Client: A tryptophan stands out at this site, on a strand just past a short loop bearing an arginine. The target is a WYL domain-containing protein from Acidithiobacillus ferriphilus, and the binder is a nanobody, numbered sequentially along its chain.

Target: RTNLRFAVQGSPITLRVQAKLQIAHLLEERPIGAHQAIEARGRTWVTFRADVEDSEALRWWILSFGTGLKVLGPADLVKSLRETTAAMAKYYARRARETQPNMPAPKADIS

Starting binder: QVQLQESGGGLVQAGGSLRLSCAASGSVSDLVVWTWYRQAPGKQREWVATMLDEGDISYASSVEGRFTLSRDNAKNTVYLQMNSLKPEDTAVYYCNLIQYSGNYWGQGTQVTVSS

This is the structural model for those sequences.
């Protein structure tokens, strides 16, 4: 049963994520990877670490949770997710500058 | 590596206020989780407050309304403003930071609230 989860070729990484409670419950039942441990626990969230194979399947799995799973690291995975989510946001953004005909003044101190 | 330096603990009378600080040095990411915990003698460590990101701050019910967590991004520092202190708040307060590279702890700062 263990032979196919994230079996795509990849380098091992230490994944750190913050999960909302409903998702955290799922991750305790079906661990992300080896050496999974809870690193912090609050009332509405749990932070996990786990050793996983780095793969495209991992990225798809992470994205399937939407805003319920926040990846803290590794840094290159975070970079990849930033790029993907930024591109996705463009698909759903309202038309640029849906404002009154008056021009909003840009902040003069923005450099 | 990240090192955390806590400060601001001390002795205060019930009803008083203290402000704890936790300054992080080293390679601090922009995606971090800051948490304060506390531990009274003979008790398990208790979660106090967590900053998930700007505008997403959670508090334990025992401190909500009395404690305020804030941060100064330029200094990589978080603050725990503790008002209306009670003897039950007496504990060692620990700062915790989790980021891509690890889970980091300060050494703790003692807060003692006398009646």
């Amino acid at each position: 049963r263990t032979n196919l989860r994230f079996a795509v070729q990849g380098s091992p990484i230490t994944l750190r994520v913050q999960a909302k409670l409903q998702i955290a419950h799922l991750l305790e039942e079906r661990p992300i990877g080896a050496h999974q441990a809870i690193e912090a626990r609050g009332r509405t969230w749990v932070t996990f670490r786990a050793d996983v194979e780095d793969s495209e399947a991992l990225r798809w799995w992470i994205l399937s949770f939407g805003t319920g799973l926040k990846v803290l690291g590794p840094a290159d995975l975070v970079k990849s997710l930033r790029e993907t989510t930024a591109a996705m946001a463009k698909y759903y953004a309202r038309r640029a500058r849906e404002t009154q005909p008056n021009m909003p003044a840009p902040k003069a101190d923005i450099s | 590596q990240v090192q955390l330096q806590e400060s601001g603990g001390g002795l205060v009378q019930a009803g008083g206020s203290l402000r704890l600080s936790c300054a992080a040095s080293g390679s601090v990411s922009d995606l971090v989780v800051w948490t304060w915990y506390r531990q009274a003698p003979g008790k398990q460590r208790e979660w106090v407050a967590t900053m998930l990101d700007e505008g997403d701050i959670s508090y334990a019910s025992s401190v909500e309304g009395r404690f305020t967590l804030s941060r100064d991004n330029a200094k990589n520092t978080v603050y725990l403003q503790m008002n209306s202190l009670k003897p039950e708040d007496t504990a060692v307060y620990y700062c915790n930071l989790i980021q891509y590279s690890g889970n980091y702890w300060g050494q703790g700062t003692q807060v003692t609230v006398s009646s």

Consultant: Every structure and outcome here is computed rather than measured. In the starting model, the binder's CDR1 reaches target Val78 and Arg82, CDR2 lies against Gln18, Arg43 and Trp45, and CDR3 meets Arg16, Glu39, Thr47, Pro74 and Ala75. Each trial is compared with the parent sequence, the best design so far.

Client: Does swapping leucine 52 to phenylalanine, in CDR2, make binding tighter or looser?

Consultant: Tighter, by prediction. Leucine contacts target Gln18 and Trp45; the ring keeps both and adds Gly42, probably covering this patch more fully. Binder Asp56 and Ser58 gain hydrogen bonds to target Thr44 and the Arg43 backbone, respectively, while binder Trp47 leaves Arg43. Phe52 joins the parent sequence.

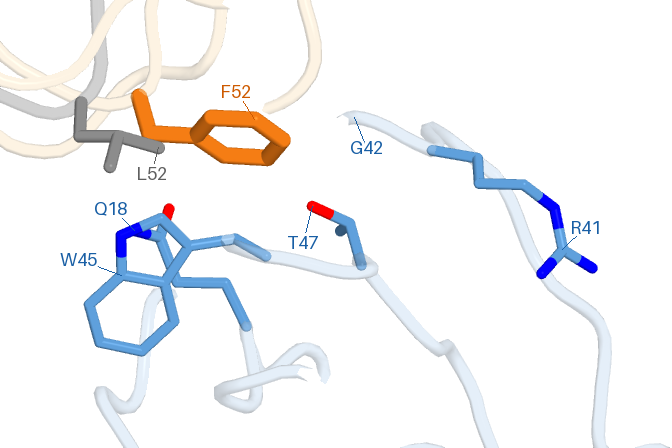
Leucine 52 to phenylalanine near target Gln18, Gly42 and Trp45, with the old side chain gray, the new one orange and target residues blue. Only one of the repeated predictions is pictured each time, with dashes for its possible hydrogen bonds; the text goes by what most predictions agree on, which may be fewer bonds.

Client: Is glycine 102 to leucine, in CDR3, beneficial, detrimental or neutral?

Consultant: Strongly detrimental in the model. Glycine only grazes target Arg16, and the leucine variant cannot be placed reliably. The loop may need glycine's small size or backbone freedom.

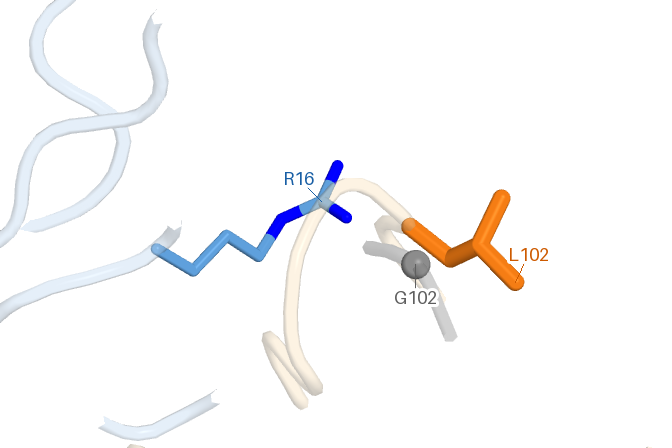
Glycine 102 to leucine, laid onto the earlier pose, with target Arg16.

Client: Does serine 101 to threonine, next door, leave binding better or worse?

Consultant: Much worse, as predicted. Both residues just brush target Arg16, and binder Asp56 even gains contact with target Thr44, so the contacts don't explain the drop.

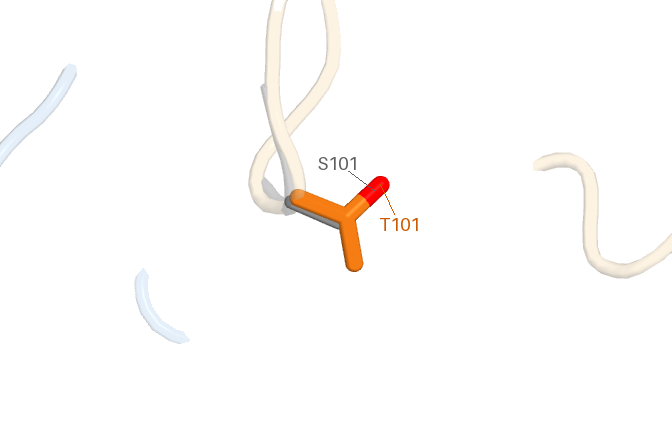
Serine 101 to threonine, with no target residue close enough to draw.

Client: Would glutamate 54 to glycine, in CDR2, improve the binder?

Consultant: Probably, yes; predicted binding improves. Glutamate has no lasting contact, and glycine only skims target Lys70. However, binder Phe52 now reaches target Arg41 and Thr47, the binder's Asp53 backbone hydrogen-bonds to target Gln18, and binder Ile98 leaves Thr47. Glycine may let CDR2 settle closer. Gly54 is carried forward.

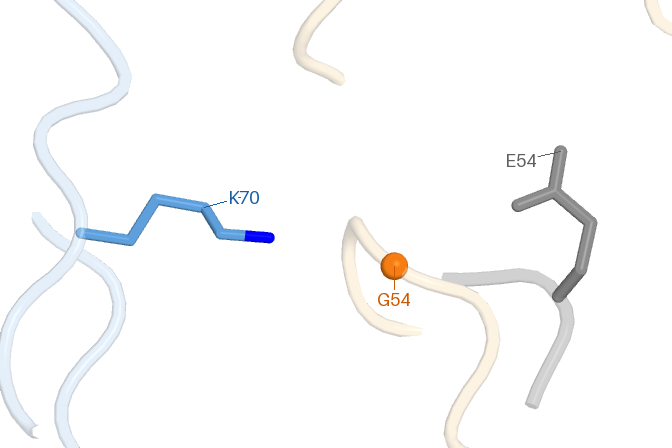
Glutamate 54 to glycine, the old binder laid onto the new pose, with target Lys70.

Client: Do phenylalanine 52 to valine and aspartate 56 to lysine together tighten or loosen binding?

Consultant: They are expected to loosen it greatly. In the parent sequence, Phe52 spans target Gln18, Arg41, Gly42, Trp45 and Thr47, while Asp56 rests against Trp45 and hydrogen-bonds to it. The variant has no dependable placement. Valine is smaller and lysine reverses a charge, but their effects cannot be separated.

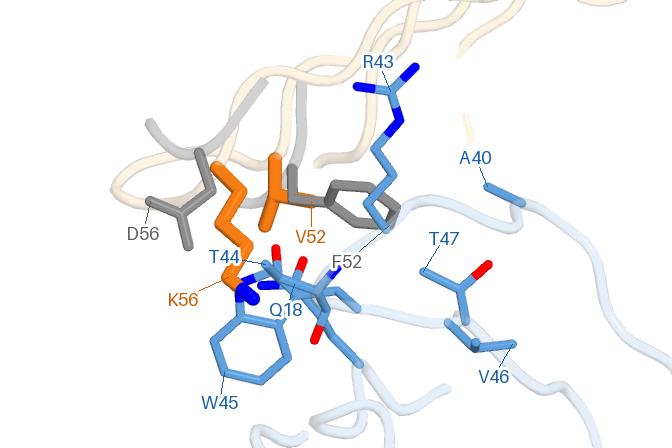
Phenylalanine 52 to valine and aspartate 56 to lysine, laid onto the earlier pose, near target Gln18, Arg43 and Trp45.

Client: Which label fits isoleucine 98 to leucine, in CDR3?

Consultant: Neutral, computationally. Leucine keeps the contact with target Glu39 and adds Thr47. Hydrogen bonds also appear from the binder's Tyr100 backbone to target Arg16 and from binder Asn103 to Glu39, with no clear benefit. Either hydrophobic shape seems to fit, and Ile98 stays.

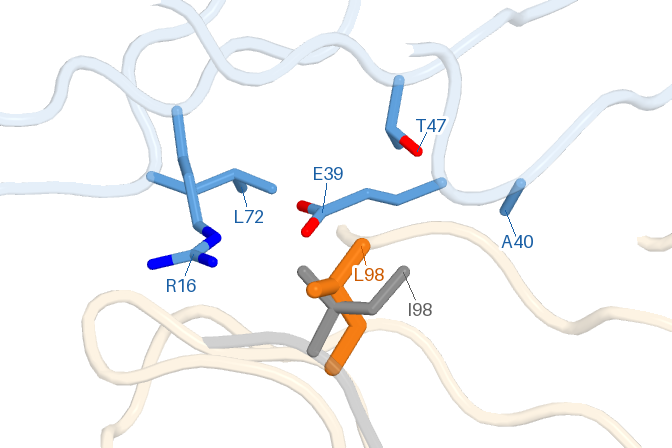
Isoleucine 98 to leucine near target Glu39 and Thr47.

Client: Is binding better or worse with phenylalanine 52 to aspartate?

Consultant: Worse, the model says. Aspartate keeps target Gln18 and forms a salt bridge with Lys70, but gives up the ring's other contacts, including Trp45. Binder Asp53 also loses Gln18 and Lys70. The charge pair and new contacts elsewhere apparently cannot replace the ring's broad coverage.

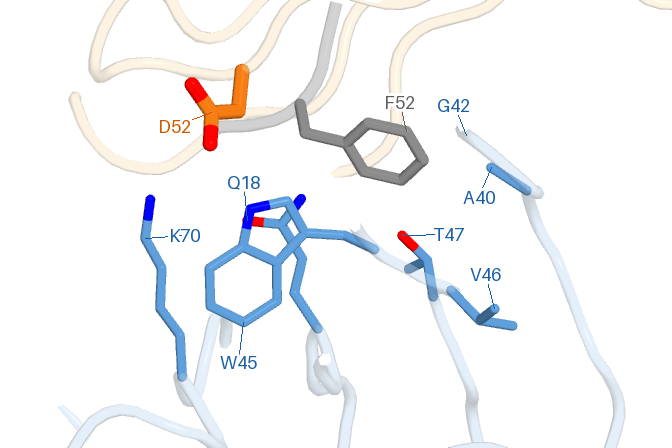
Phenylalanine 52 to aspartate near target Gln18, Trp45 and Lys70.

Client: Would phenylalanine 52 to asparagine help?

Consultant: Probably not; predicted binding looks far worse. Asparagine hydrogen-bonds to target Gln18 but leaves the rest of the patch. Binder Asp53 again loses its hold, and binder Asp56 no longer rests against target Trp45. Lacking the salt bridge may explain why it fares worse than aspartate.

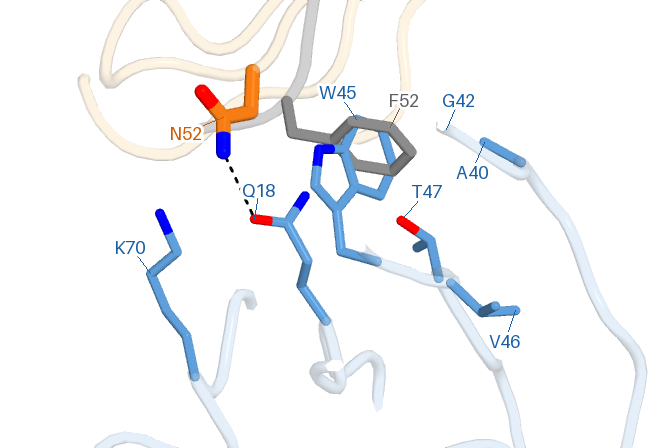
Phenylalanine 52 to asparagine near target Gln18, Trp45 and Lys70.

Client: Is binding tighter or looser with aspartate 30 to glutamate, in CDR1, plus serine 101 to glutamate?

Consultant: Much looser, by prediction. Position 30 keeps its salt bridge with target Arg82, and position 101 still only skims target Arg16, so the contacts offer no explanation. The threonine trial suggests that 101 is sensitive, but neither swap is isolated here.

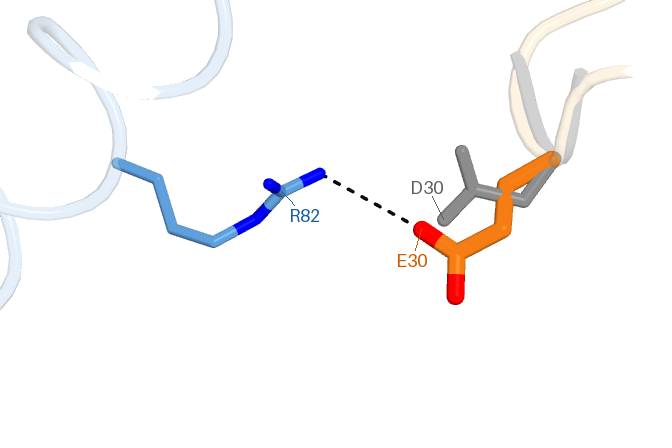
Aspartate 30 to glutamate with target Arg82.

Client: How would you label tyrosine 100 to threonine, in CDR3?

Consultant: Neutral in the model. Tyrosine lies against target Pro74 and Ala75; threonine keeps only Ala75. Binder Val33 gains contact with target Leu72, and binder Tyr37 and Asn103 hydrogen-bond to target Glu39. These may compensate, or the ring may contribute little. Tyr100 stays.

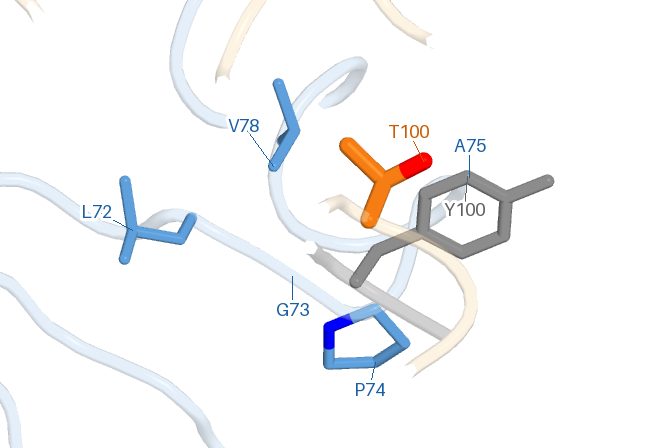
Tyrosine 100 to threonine near target Pro74 and Ala75.

Client: Does phenylalanine 52 to serine leave binding better or worse?

Consultant: Far worse, as computed. Serine hardly reaches target Gln18 and Lys70, and is probably too small to cover the patch. Binder Asp53 loses its contacts with both, and binder Ser58 loses its hydrogen bond to the target's Arg43 backbone.

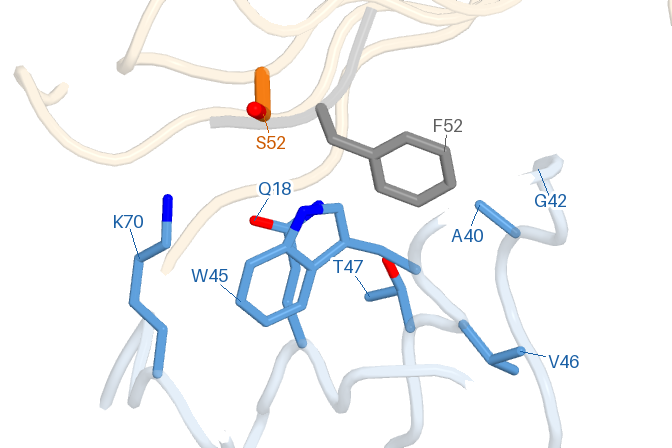
Phenylalanine 52 to serine near target Gln18, Trp45 and Lys70.

Client: Would phenylalanine 52 to isoleucine make a better binder?

Consultant: Probably not; the prediction is much worse. No reliable arrangement emerges, so there are no new contacts to read. Being hydrophobic seems insufficient: a side chain branching close to the backbone may sit poorly where the flat ring lies against target Trp45.

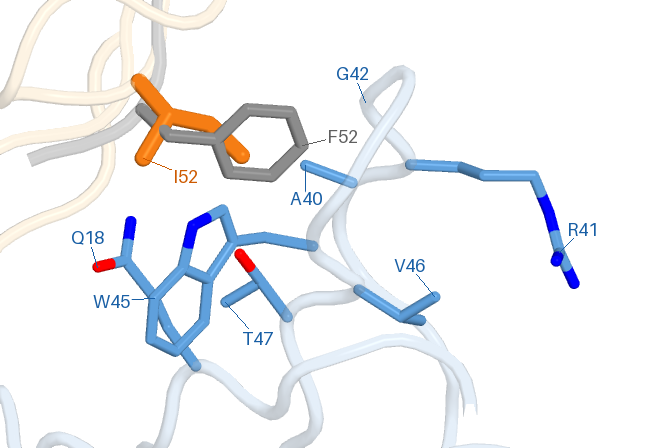
Phenylalanine 52 to isoleucine near target Gln18, Gly42 and Trp45.

Client: Does phenylalanine 52 to tyrosine bind more tightly or more loosely?

Consultant: Far more loosely, the model predicts, and its position on the target is uncertain. Only a hydroxyl is added, so the patch enclosing Phe52 may lack room or a hydrogen-bond partner for it.

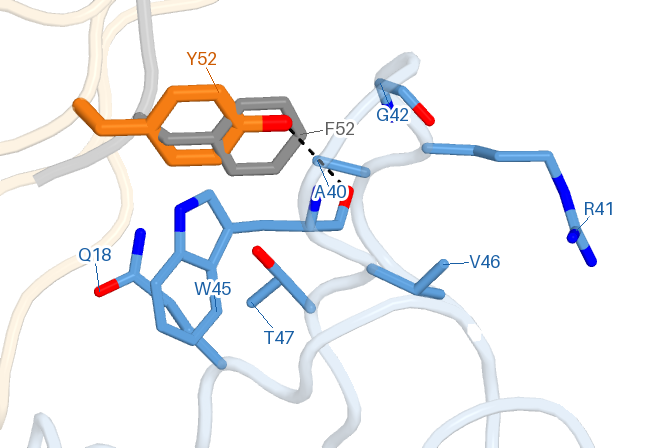
Phenylalanine 52 to tyrosine near target Gln18, Arg41, Trp45 and Thr47.

Client: Are threonine 35 to glutamine and serine 58 to aspartate, together, beneficial, detrimental or neutral?

Consultant: Strongly beneficial, by prediction. In CDR1, threonine just brushes target Ala40, whereas the longer glutamine rests against it and hydrogen-bonds to the Glu39 backbone. In CDR2, aspartate keeps serine's contact with target Gly42 and hydrogen bond to the Arg43 backbone, and now also lies against Arg43 and forms a salt bridge with it. Binder Asn103 gains a hydrogen bond to target Glu39. Added reach and complementary charge could both help, though the credit cannot be divided. Both swaps enter the parent sequence.

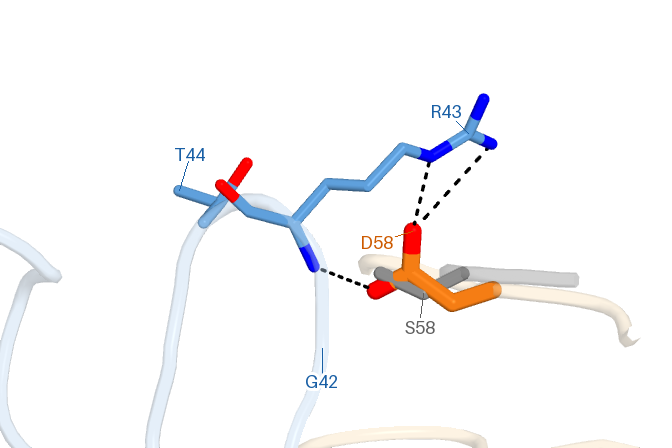
Serine 58 to aspartate with target Gly42, Arg43 and Thr44.

Client: Is binding better or worse with glycine 102 to alanine?

Consultant: Worse, as modelled. Alanine grazes target Arg16 as glycine does. The binder's Ser101 backbone gains a hydrogen bond to Arg16, but binder Leu31 loses target Leu72 and binder Tyr100 loses target Pro74. Together with the leucine trial, this suggests that even a small side chain disturbs the loop.

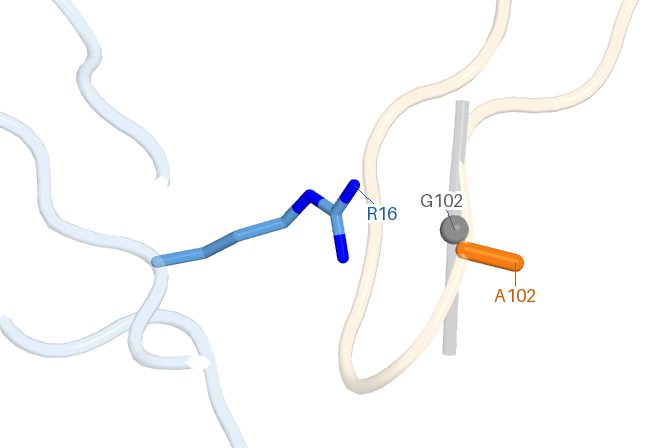
Glycine 102 to alanine with target Arg16.

Client: Would tyrosine 100 to phenylalanine be an improvement?

Consultant: Probably not; predicted binding looks unchanged. Both rings lie against target Pro74 and Ala75, so the hydroxyl seems dispensable. The parent sequence keeps tyrosine.

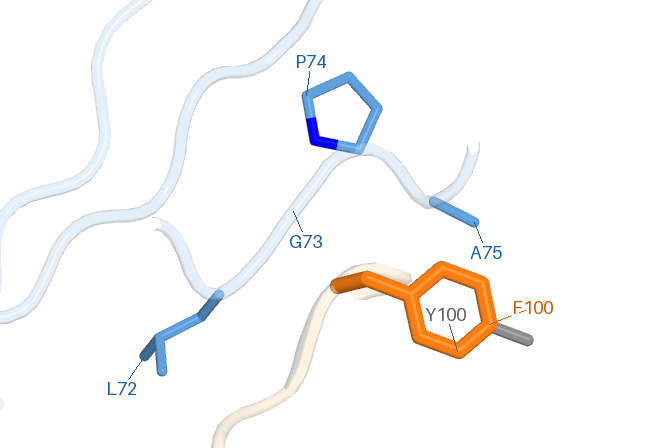
Tyrosine 100 to phenylalanine near target Pro74 and Ala75.

Client: Does isoleucine 57 to alanine, in CDR2, tighten or loosen binding?

Consultant: Neither; it is expected to bind about as well. Both residues have only glancing contact with target Arg43, so the extra bulk probably does little at the interface. Ile57 stays.

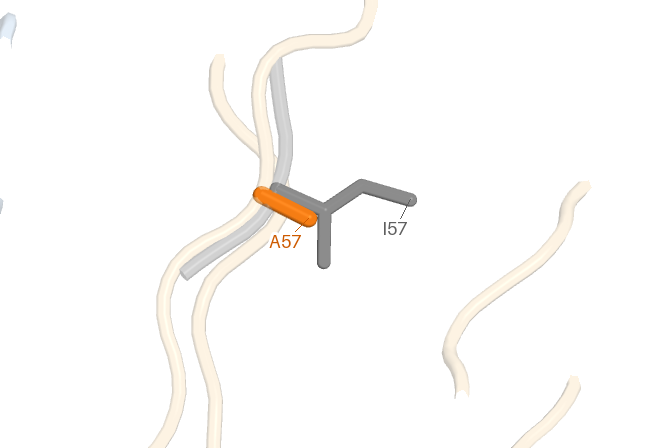
Isoleucine 57 to alanine, with no target residue close enough to draw.

Client: Which design comes out best overall?

Consultant: The one carrying Gln35, Phe52, Gly54 and Asp58. Its modelled interface is confident, and it is predicted to bind far better than the start.

Final binder: QVQLQESGGGLVQAGGSLRLSCAASGSVSDLVVWQWYRQAPGKQREWVATMFDGGDIDYASSVEGRFTLSRDNAKNTVYLQMNSLKPEDTAVYYCNLIQYSGNYWGQGTQVTVSS

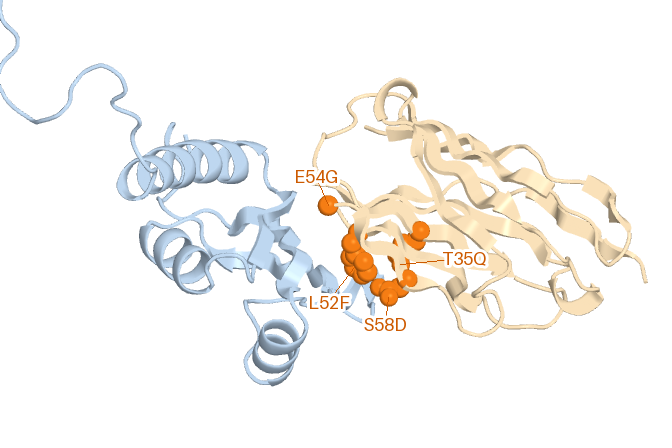
The final complex, with the target pale blue, the binder pale orange and side chains that differ from the start as orange spheres.

Client: What does this target want from a binder?

Consultant: The predictions favor phenylalanine at binder position 52, covering the patch between target Gln18 and Trp45, with glycine nearby at 54. They favor glutamine at 35, reaching the target's Glu39 backbone, together with aspartate at 58, facing Arg43.

Other acidic binder residues complete the modelled interface: Asp30 pairs with target Arg82, Asp53 with Lys70 and Glu64 with Arg43, while Asp56 hydrogen-bonds to Trp45. Binder Leu31 supplies hydrophobic contact with target Leu72 and Val78, and binder Asn103 hydrogen-bonds to target Glu39. None of these is tested by a swap on its own.

Binder positions 57, 98 and 100 tolerate the swaps tried. The predictions argue against small, polar or beta-branched residues at 52, and even tyrosine there. They also favor leaving Ser101 and Gly102 alone, however little those two touch the target.